The target was an aspartate/glutamate racemase family protein from Pseudomonadota.

Target sequence: MNVTAHFRARPVAGASLGILVLDTRFPRLPGDIAHARTWPFPVQYKVVRGASIEKVVHRGAEGLLPLFLDAARELVDMGVDGIATSCGFLSIFQKELAEQCPVPVAASSLLQVPLVQRLLPSSRRVGVLTFAAERLSAAHLQASGAPPDTPLGDVPADSEFRRSLQEGRAADPSVLRAEVIAAAQDLVQRHPDIGALVVECTNMPAYSADLREHLGMPVYDIVSLVEWFHAGLQPRRFG

Starting nanobody (VHH) sequence: DVQLVESGGGLVQPGGSLRLSCAASESSFSKTTMAWYRQGPGEQRELVAVITSKGYTDYADSVKGRFTISRDNAKNMVYLLMSNLRPEDTAVYYCNRAGDGPWGQGTQVTVSS

Predicted complex (target, then binder):
Amino acid sequence: MNVTAHFRARPVAGASLGILVLDTRFPRLPGDIAHARTWPFPVQYKVVRGASIEKVVHRGAEGLLPLFLDAARELVDMGVDGIATSCGFLSIFQKELAEQCPVPVAASSLLQVPLVQRLLPSSRRVGVLTFAAERLSAAHLQASGAPPDTPLGDVPADSEFRRSLQEGRAADPSVLRAEVIAAAQDLVQRHPDIGALVVECTNMPAYSADLREHLGMPVYDIVSLVEWFHAGLQPRRFG
Amino acid sequence: DVQLVESGGGLVQPGGSLRLSCAASESSFSKTTMAWYRQGPGEQRELVAVITSKGYTDYADSVKGRFTISRDNAKNMVYLLMSNLRPEDTAVYYCNRAGDGPWGQGTQVTVSS
Repeated sequence: MNVTAHFRARPVAGASLGILVLDTRFPRLPGDIAHARTWPFPVQYKVVRGASIEKVVHRGAEGLLPLFLDAARELVDMGVDGIATSCGFLSIFQKELAEQCPVPVAASSLLQVPLVQRLLPSSRRVGVLTFAAERLSAAHLQASGAPPDTPLGDVPADSEFRRSLQEGRAADPSVLRAEVIAAAQDLVQRHPDIGALVVECTNMPAYSADLREHLGMPVYDIVSLVEWFHAGLQPRRFG
Repeated sequence: DVQLVESGGGLVQPGGSLRLSCAASESSFSKTTMAWYRQGPGEQRELVAVITSKGYTDYADSVKGRFTISRDNAKNMVYLLMSNLRPEDTAVYYCNRAGDGPWGQGTQVTVSS
């Protein structure tokens, strides 16, 4: 019997999942990765100081890996058994984080693309809805195992969605919902062979049910990835 | 500062129609999501209709099928065509850059009866 699993010398007990959060300050809804009530299990959060949307998304996260590694080590020291990140663009760090962290790492909802593709007939493919398609490169896709020609959709650069997140402003949820739905509909219209959607942006899952209803296809996001990931960290007991 | 000027309101009979207009001073208008809101007496401001930069539209349930939002990006204009008006549509109507105050003075719509 492993009694130490019950009373390990850790500062915090009971939270198997740690989440690395970008250094951002905008209002969040349930469904956002960094809203604590999104999760049906306890989570630990660590803000990665200096990791802004500008640096991670628009500047390719250049030079930021050490900040994420240091924050990940702090989460491990607090007692987490696995780590997720708050931005799907961090797929480019997936290999390095997994190699250097002593716990498993799920750096992006994009990790789901290869799995979801196997659920579809060969005539259909996975589309990706992202924060900024012009910044989600073939390297980001390849790092998650997604095909380099994966169809991409996004919210426009001047959208309320982008401005709200980048400026830290409150925004009308009904307007944000309309922008996210419009982006997904545009994507599917341009690529009618899409049979499922993976949402890259960890701030969009509040709208995933609306996307499912409007598109008539399965929608996967950071919530589905993290819940799947957590199930491996804390498998349910039966009986 | 962006200025939004609403017009086209007035007094109308139930079942009637009105077309509201919103003029925007900002030249980047074609890249923004725009919305109509309304505020009835003693009520909170509520979203009526939204139109994205690419033309996707959505409506409050209370106005679906009766109201149509549209835009003319060349003229920096947003419109709200209101048909089959009801007394409960009585309100001050405001155009806004999707929750990005400040608010204009609005235009009064009164449906008498």

All structures and effects described here are computational predictions, and none was tested by experiment.

## Variant 1: R97S

The CDR3 mutation R97S ranked lower than the starting design, which served as the first template. The binder's Arg97 had lain close to the target's Arg163, a potentially repulsive pairing. Serine removed that charge, yet the variant could not be placed reliably on the target, a result the original contact did not explain.

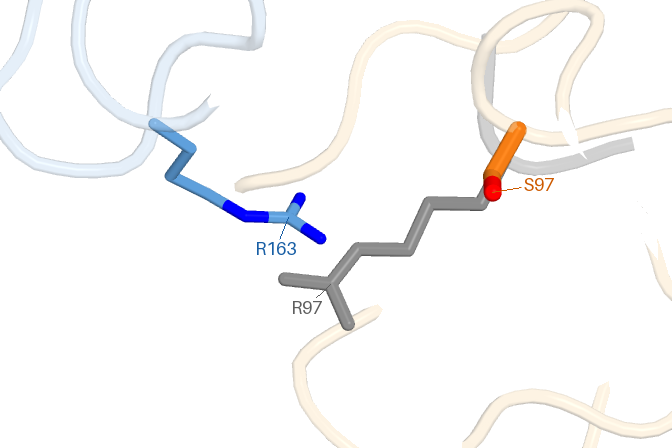
R97S beside target Arg163, with the old side chain in gray, the new one in orange and the target in blue. These views use one predicted model apiece and draw its polar contacts as dashes; the description keeps to bonds found in a majority of the models.

## Variant 2: T52R

In CDR2, T52R was predicted to be severely damaging. The binder's Thr52 had rested against Ala178, Glu179 and Ala182 on a target helix, whereas arginine gave no well-defined complex. The space was probably too shallow for a long side chain, even one complementary in charge to the glutamate.

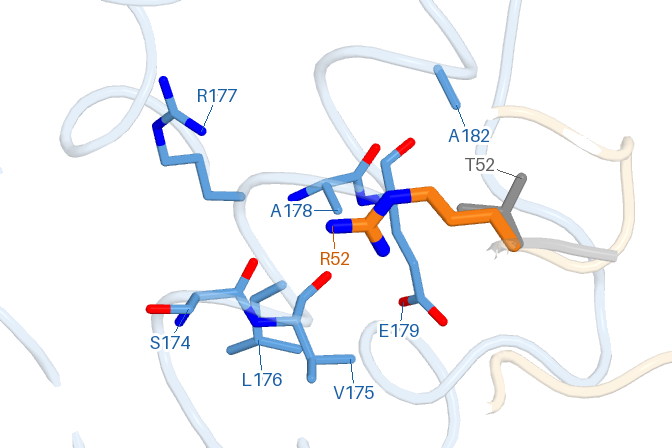
T52R superimposed on the template's pose, with target residues including Ala178, Glu179 and Ala182.

## Variant 3: K31T+Y56P

Combining K31T+Y56P produced a large predicted loss. In the template, Lys31 of CDR1 touched the target's Asp158, and Tyr56 of CDR2 covered the target's Ala178, Ile181, Ala182 and Gln185. The variant's binding mode was uncertain, and this comparison alone could not divide the loss between the mutations.

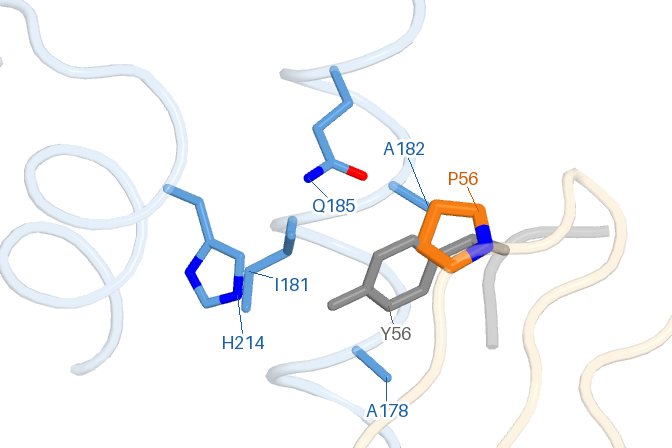
Y56P with target Ala178, Ile181, Ala182, Gln185 and His214.

## Variant 4: R97N

The calculation strongly disfavored R97N. Like serine, asparagine removed the positive charge near the target's Arg163 and left no dependable model of the complex. The length or charge of the binder's arginine apparently mattered more than any repulsion.

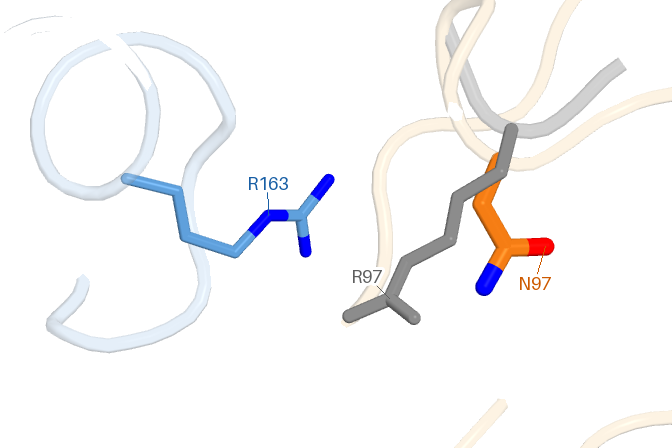
R97N next to target Arg163.

## Variant 5: T33K

Predicted affinity decreased sharply with T33K in CDR1. The binder's Thr33 had contacted the target's Val175 and Glu179, forming a hydrogen bond to the latter. Lysine could in principle pair with glutamate, but no convincing orientation emerged, suggesting that the site needed a short polar group.

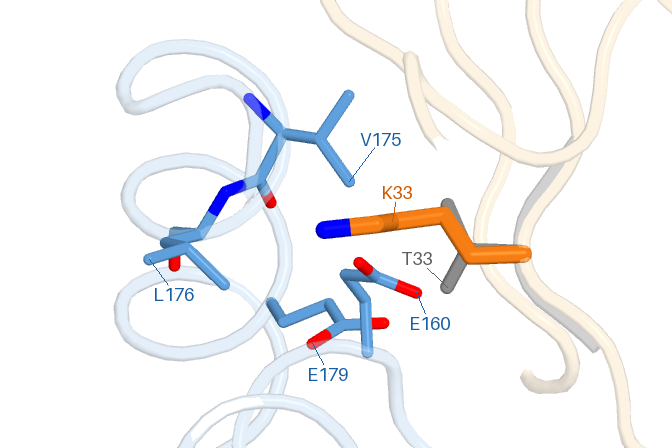
T33K overlaid on the template's pose, with target Glu160, Val175, Leu176 and Glu179.

## Variant 6: Y56P

On its own, Y56P ranked far lower than the template, so this mutation sufficed for a large loss without K31T. The complex was again poorly defined. Proline probably could not replace the broad ring that had lain along the target helix from Ala178 to Gln185, and it may also have distorted the CDR2 backbone.

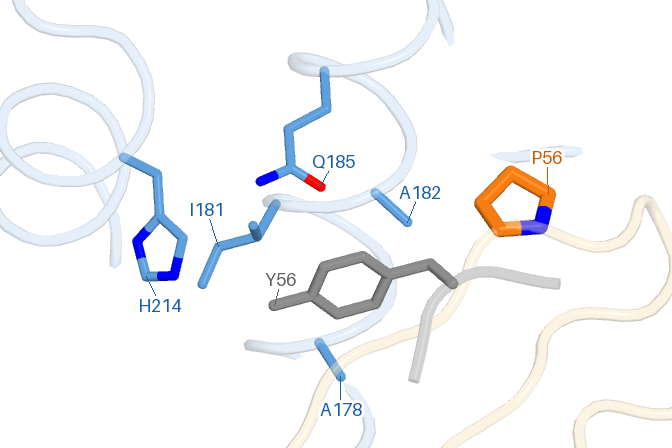
Y56P opposite target Ala178, Ile181, Ala182, Gln185 and His214.

## Variant 7: T32I

The CDR1 mutation T32I was predicted to be advantageous, and the variant became the template. Neither threonine nor isoleucine made a persistent contact with the target, so the contacts did not account for the gain. An indirect effect on the shape of the loop was one possibility.

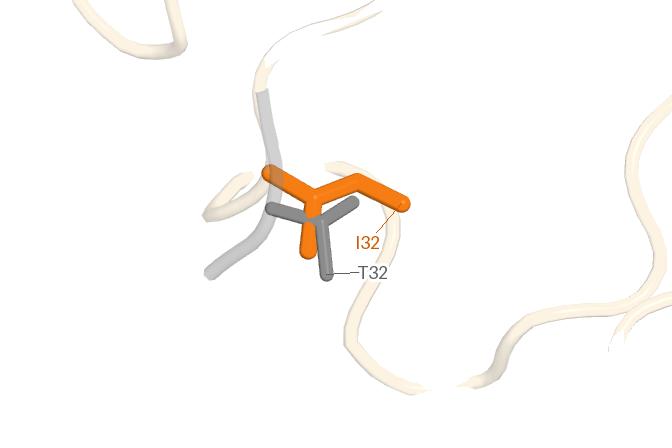
T32I, with no target residue near enough to be drawn.

## Variant 8: K31R+T52V

With K31R+T52V, predicted affinity increased, and both mutations joined T32I in the template. The binder's Arg31 kept the contact that lysine had made with the target's Asp158 and added a salt bridge, an interaction well suited to its flat guanidinium group. In CDR2, Val52 met the same target residues as threonine had: Ala178, Glu179 and Ala182. Exchanging a hydroxyl for a methyl preserved the shape and may have better matched the nonpolar alanines. Neither mutation was examined alone, so the gain belonged to the pair.

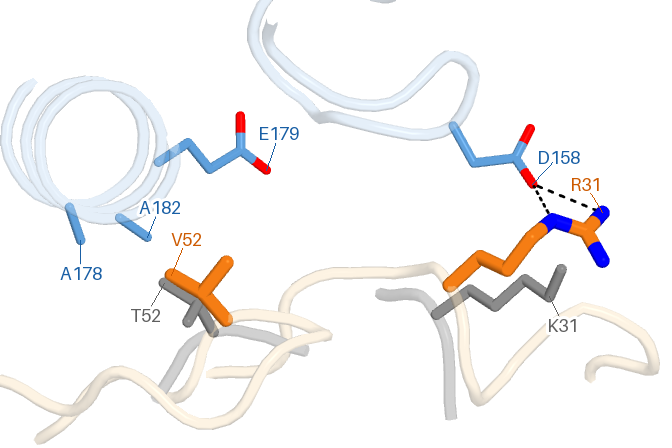
K31R+T52V with target Asp158, Ala178, Glu179 and Ala182.

## Variant 9: R97H+A98V

The adjacent CDR3 mutations R97H+A98V were strongly disfavored by the calculation. In the current template, Arg97 did more than in the starting model. It lay against the target's Glu160 and Arg163, formed a salt bridge with that glutamate and hydrogen-bonded to the target backbone at Asp158. Histidine retained none of these contacts.

The binder's Ala98 had touched the target's Glu160 and shared a backbone hydrogen bond with its Asp172, whereas valine leaned on the target's Val175 instead. Elsewhere in the binder, Thr33 lost contact with that same Val175, and framework Tyr37 lost its packing and hydrogen bond with Asp172 of the target. The disturbance thus spread beyond the mutated pair.

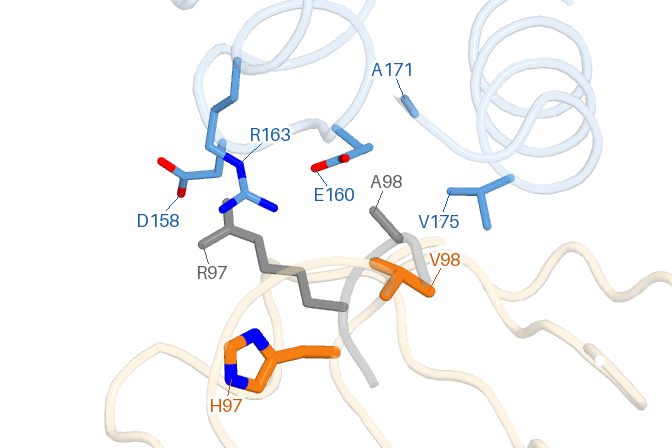
R97H+A98V among target Asp158, Glu160, Arg163, Ala171 and Val175.

## Variant 10: R97N

Repeated on the current template, R97N gave a predicted loss. Asparagine only grazed the target's Arg163 and gave up the links to its Asp158 and Glu160. The backbone hydrogen bond between binder Ala98 and target Asp172 also disappeared, suggesting that arginine helped hold CDR3 in position.

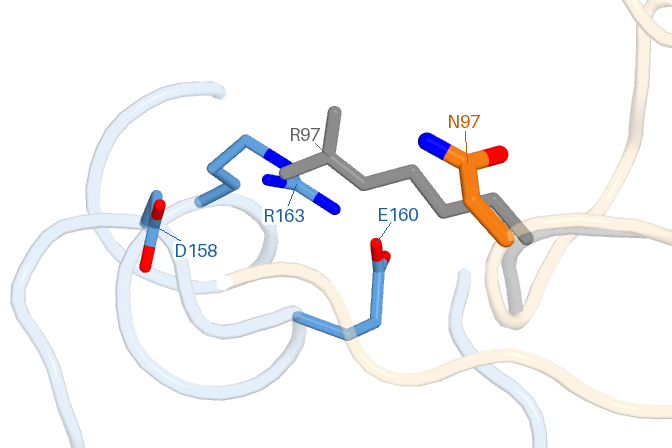
R97N with target Asp158, Glu160 and Arg163.

## Variant 11: V52I

The conservative mutation V52I ranked far lower than the template. Isoleucine still met the target's Glu179 and Ala182 but no longer its Ala178. Taken with T52R, this pointed to a tight size limit, where even one extra carbon could unsettle CDR2 against the helix.

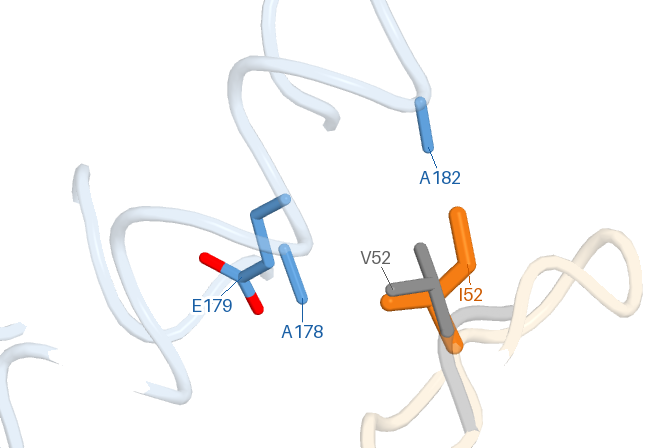
V52I facing target Ala178, Glu179 and Ala182.

## Variant 12: R31Y+R97N

A large decrease in predicted affinity followed R31Y+R97N. The binder's Tyr31 stayed against the target's Asp158 but could not form a salt bridge, while its Asn97 made no lasting contact. The target's Asp172 also lost packing with binder Tyr37 and its backbone bond to binder Ala98. Because R97N alone had cost less on this template, the tyrosine probably added to the damage.

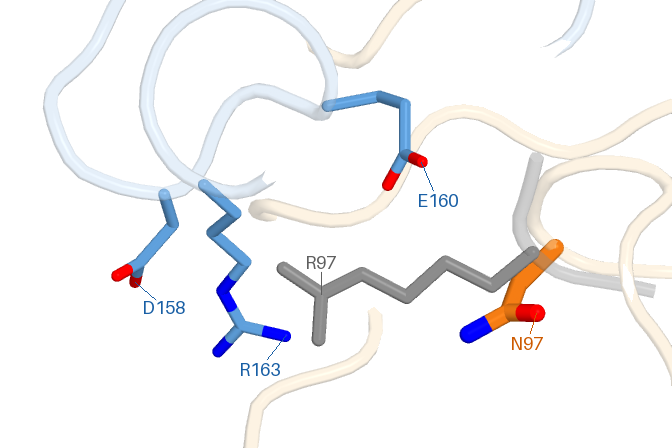
The R97N mutation near target Asp158, Glu160 and Arg163.

## Variant 13: Y56L

Y56L was predicted to be highly damaging. Leucine preserved the nonpolar contacts with the target's Ala178, Ile181 and Ala182, but lost the contact with its Gln185 and the hydrogen bond that tyrosine made to its His214 in this template. The binder's Val50 also parted from target Ala178. Hydrophobicity alone seemed insufficient without the reach and hydroxyl of tyrosine.

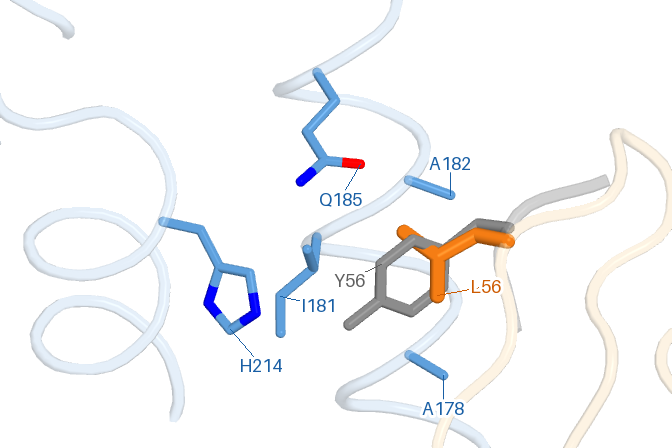
Y56L alongside target Ala178, Ile181, Ala182, Gln185 and His214.

## Variant 14: A98L

Enlarging a CDR3 side chain through A98L brought a large predicted loss. Alanine had fitted beside the target's Glu160 while its backbone bonded to the target's Asp172. With leucine the nanobody had no reliable placement, plausibly because the added bulk prevented so close an approach.

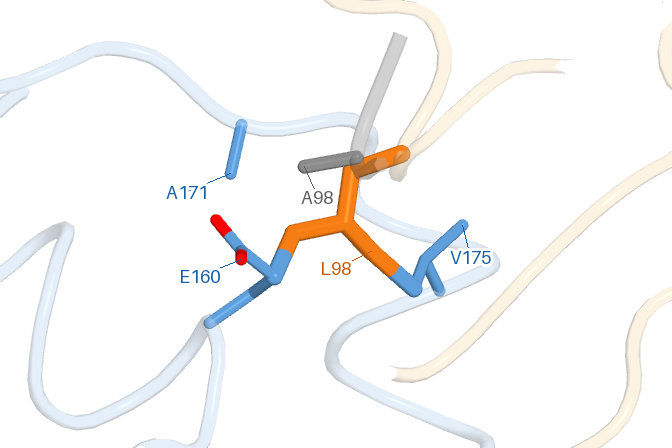
A98L with target Glu160, Ala171 and Val175.

## Variant 15: S28Q+R31Y

The CDR1 pair S28Q+R31Y ranked lower than the template. The binder's Ser28 had only brushed the target's Asp158, and glutamine made no consistent contact. Tyrosine at position 31 again touched that aspartate without a salt bridge. The missing charge pair was the likelier cause, although the mutations were not separated.

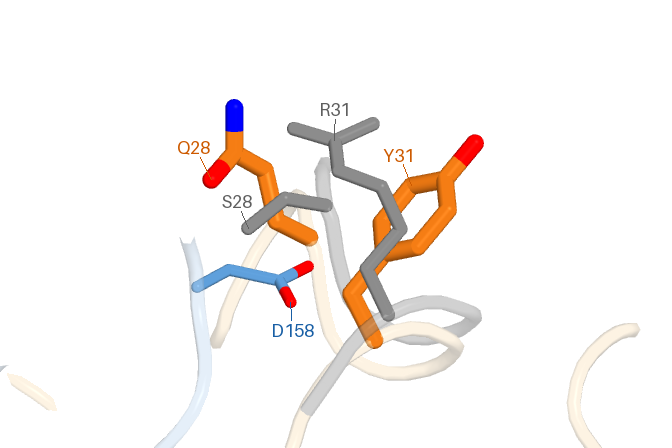
S28Q+R31Y around target Asp158.

## Variant 16: D58W+A98D

The calculation heavily disfavored D58W+A98D, and the geometry of the complex became uncertain. Tryptophan removed the CDR2 carboxylate that had formed a salt bridge with the target's Arg177. Aspartate at binder position 98 introduced a negative charge where alanine had touched the target's Glu160. Either change could have been responsible.

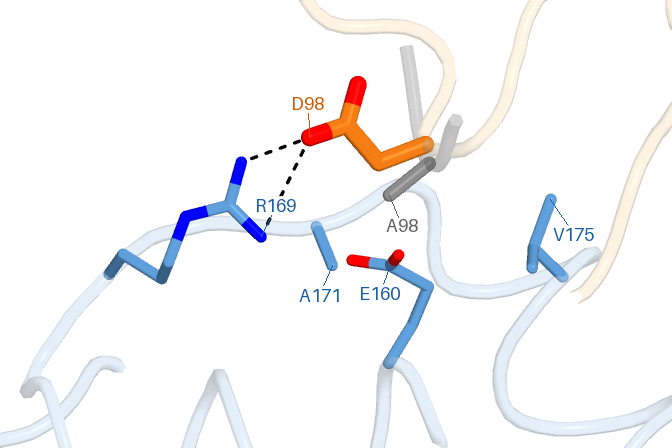
A98D with target Glu160, Arg169, Ala171 and Val175.

## Variant 17: A98S

A98S yielded a predicted gain and was carried forward. Like alanine, serine contacted the target's Glu160 and made the backbone hydrogen bond to its Asp172. It was apparently small enough to preserve the fit, and its hydroxyl may have suited the polar surroundings, but no new contact explained the improvement.

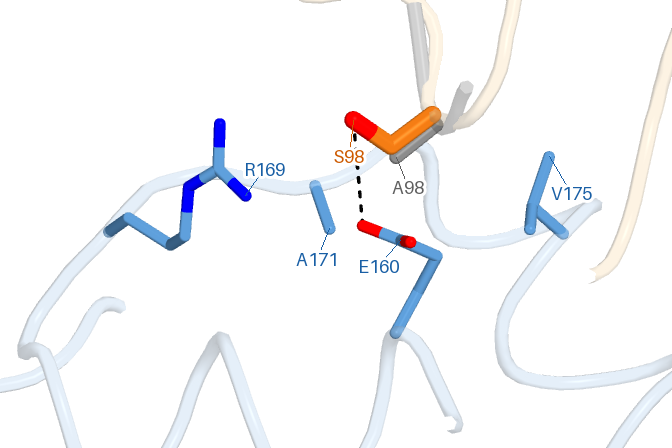
A98S with target Glu160, Arg169, Ala171 and Val175.

## The final design and the target's preferences

The best design was variant 17, which carried K31R+T32I+T52V+A98S. It ranked far higher than the starting nanobody, and its interface was modelled with confidence.

Final sequence: DVQLVESGGGLVQPGGSLRLSCAASESSFSRITMAWYRQGPGEQRELVAVIVSKGYTDYADSVKGRFTISRDNAKNMVYLLMSNLRPEDTAVYYCNRSGDGPWGQGTQVTVSS

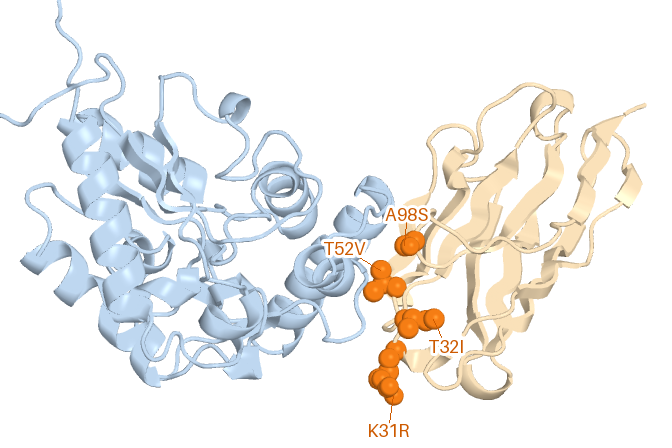
The final complex, with the target in pale blue, the binder in pale orange and the side chains changed by K31R+T32I+T52V+A98S as orange spheres.

Against the target helix spanning Val175 to Asp186, the predictions favored closely fitting binder side chains: a short hydrogen-bonding threonine at 33, a residue no larger than valine at 52, and a tyrosine at 56 that covered the helix and reached the target's His214. At the target's acidic Asp158 and Glu160, they favored arginines at binder positions 31 and 97, the latter despite a nearby like charge. Binder position 98 was best kept small, with serine preferred, and isoleucine was favored at 32 without a direct contact.

The final model also retained salt bridges from binder Lys54, Asp58 and Asp100 to target Asp186, Arg177 and Arg169, respectively. Binder Tyr37 hydrogen-bonded to target Asp172, and binder Val50 touched target Ala178. None of these binder positions was varied alone.

The calculations argued against extra bulk at binder positions 33, 52 and 98, against proline or leucine at 56, and against shorter neutral residues at 97. Tyrosine at 31 was disfavored in both combinations tried. Overall, they favored small adjustments that preserved the existing salt bridges and the close approach of the two backbones.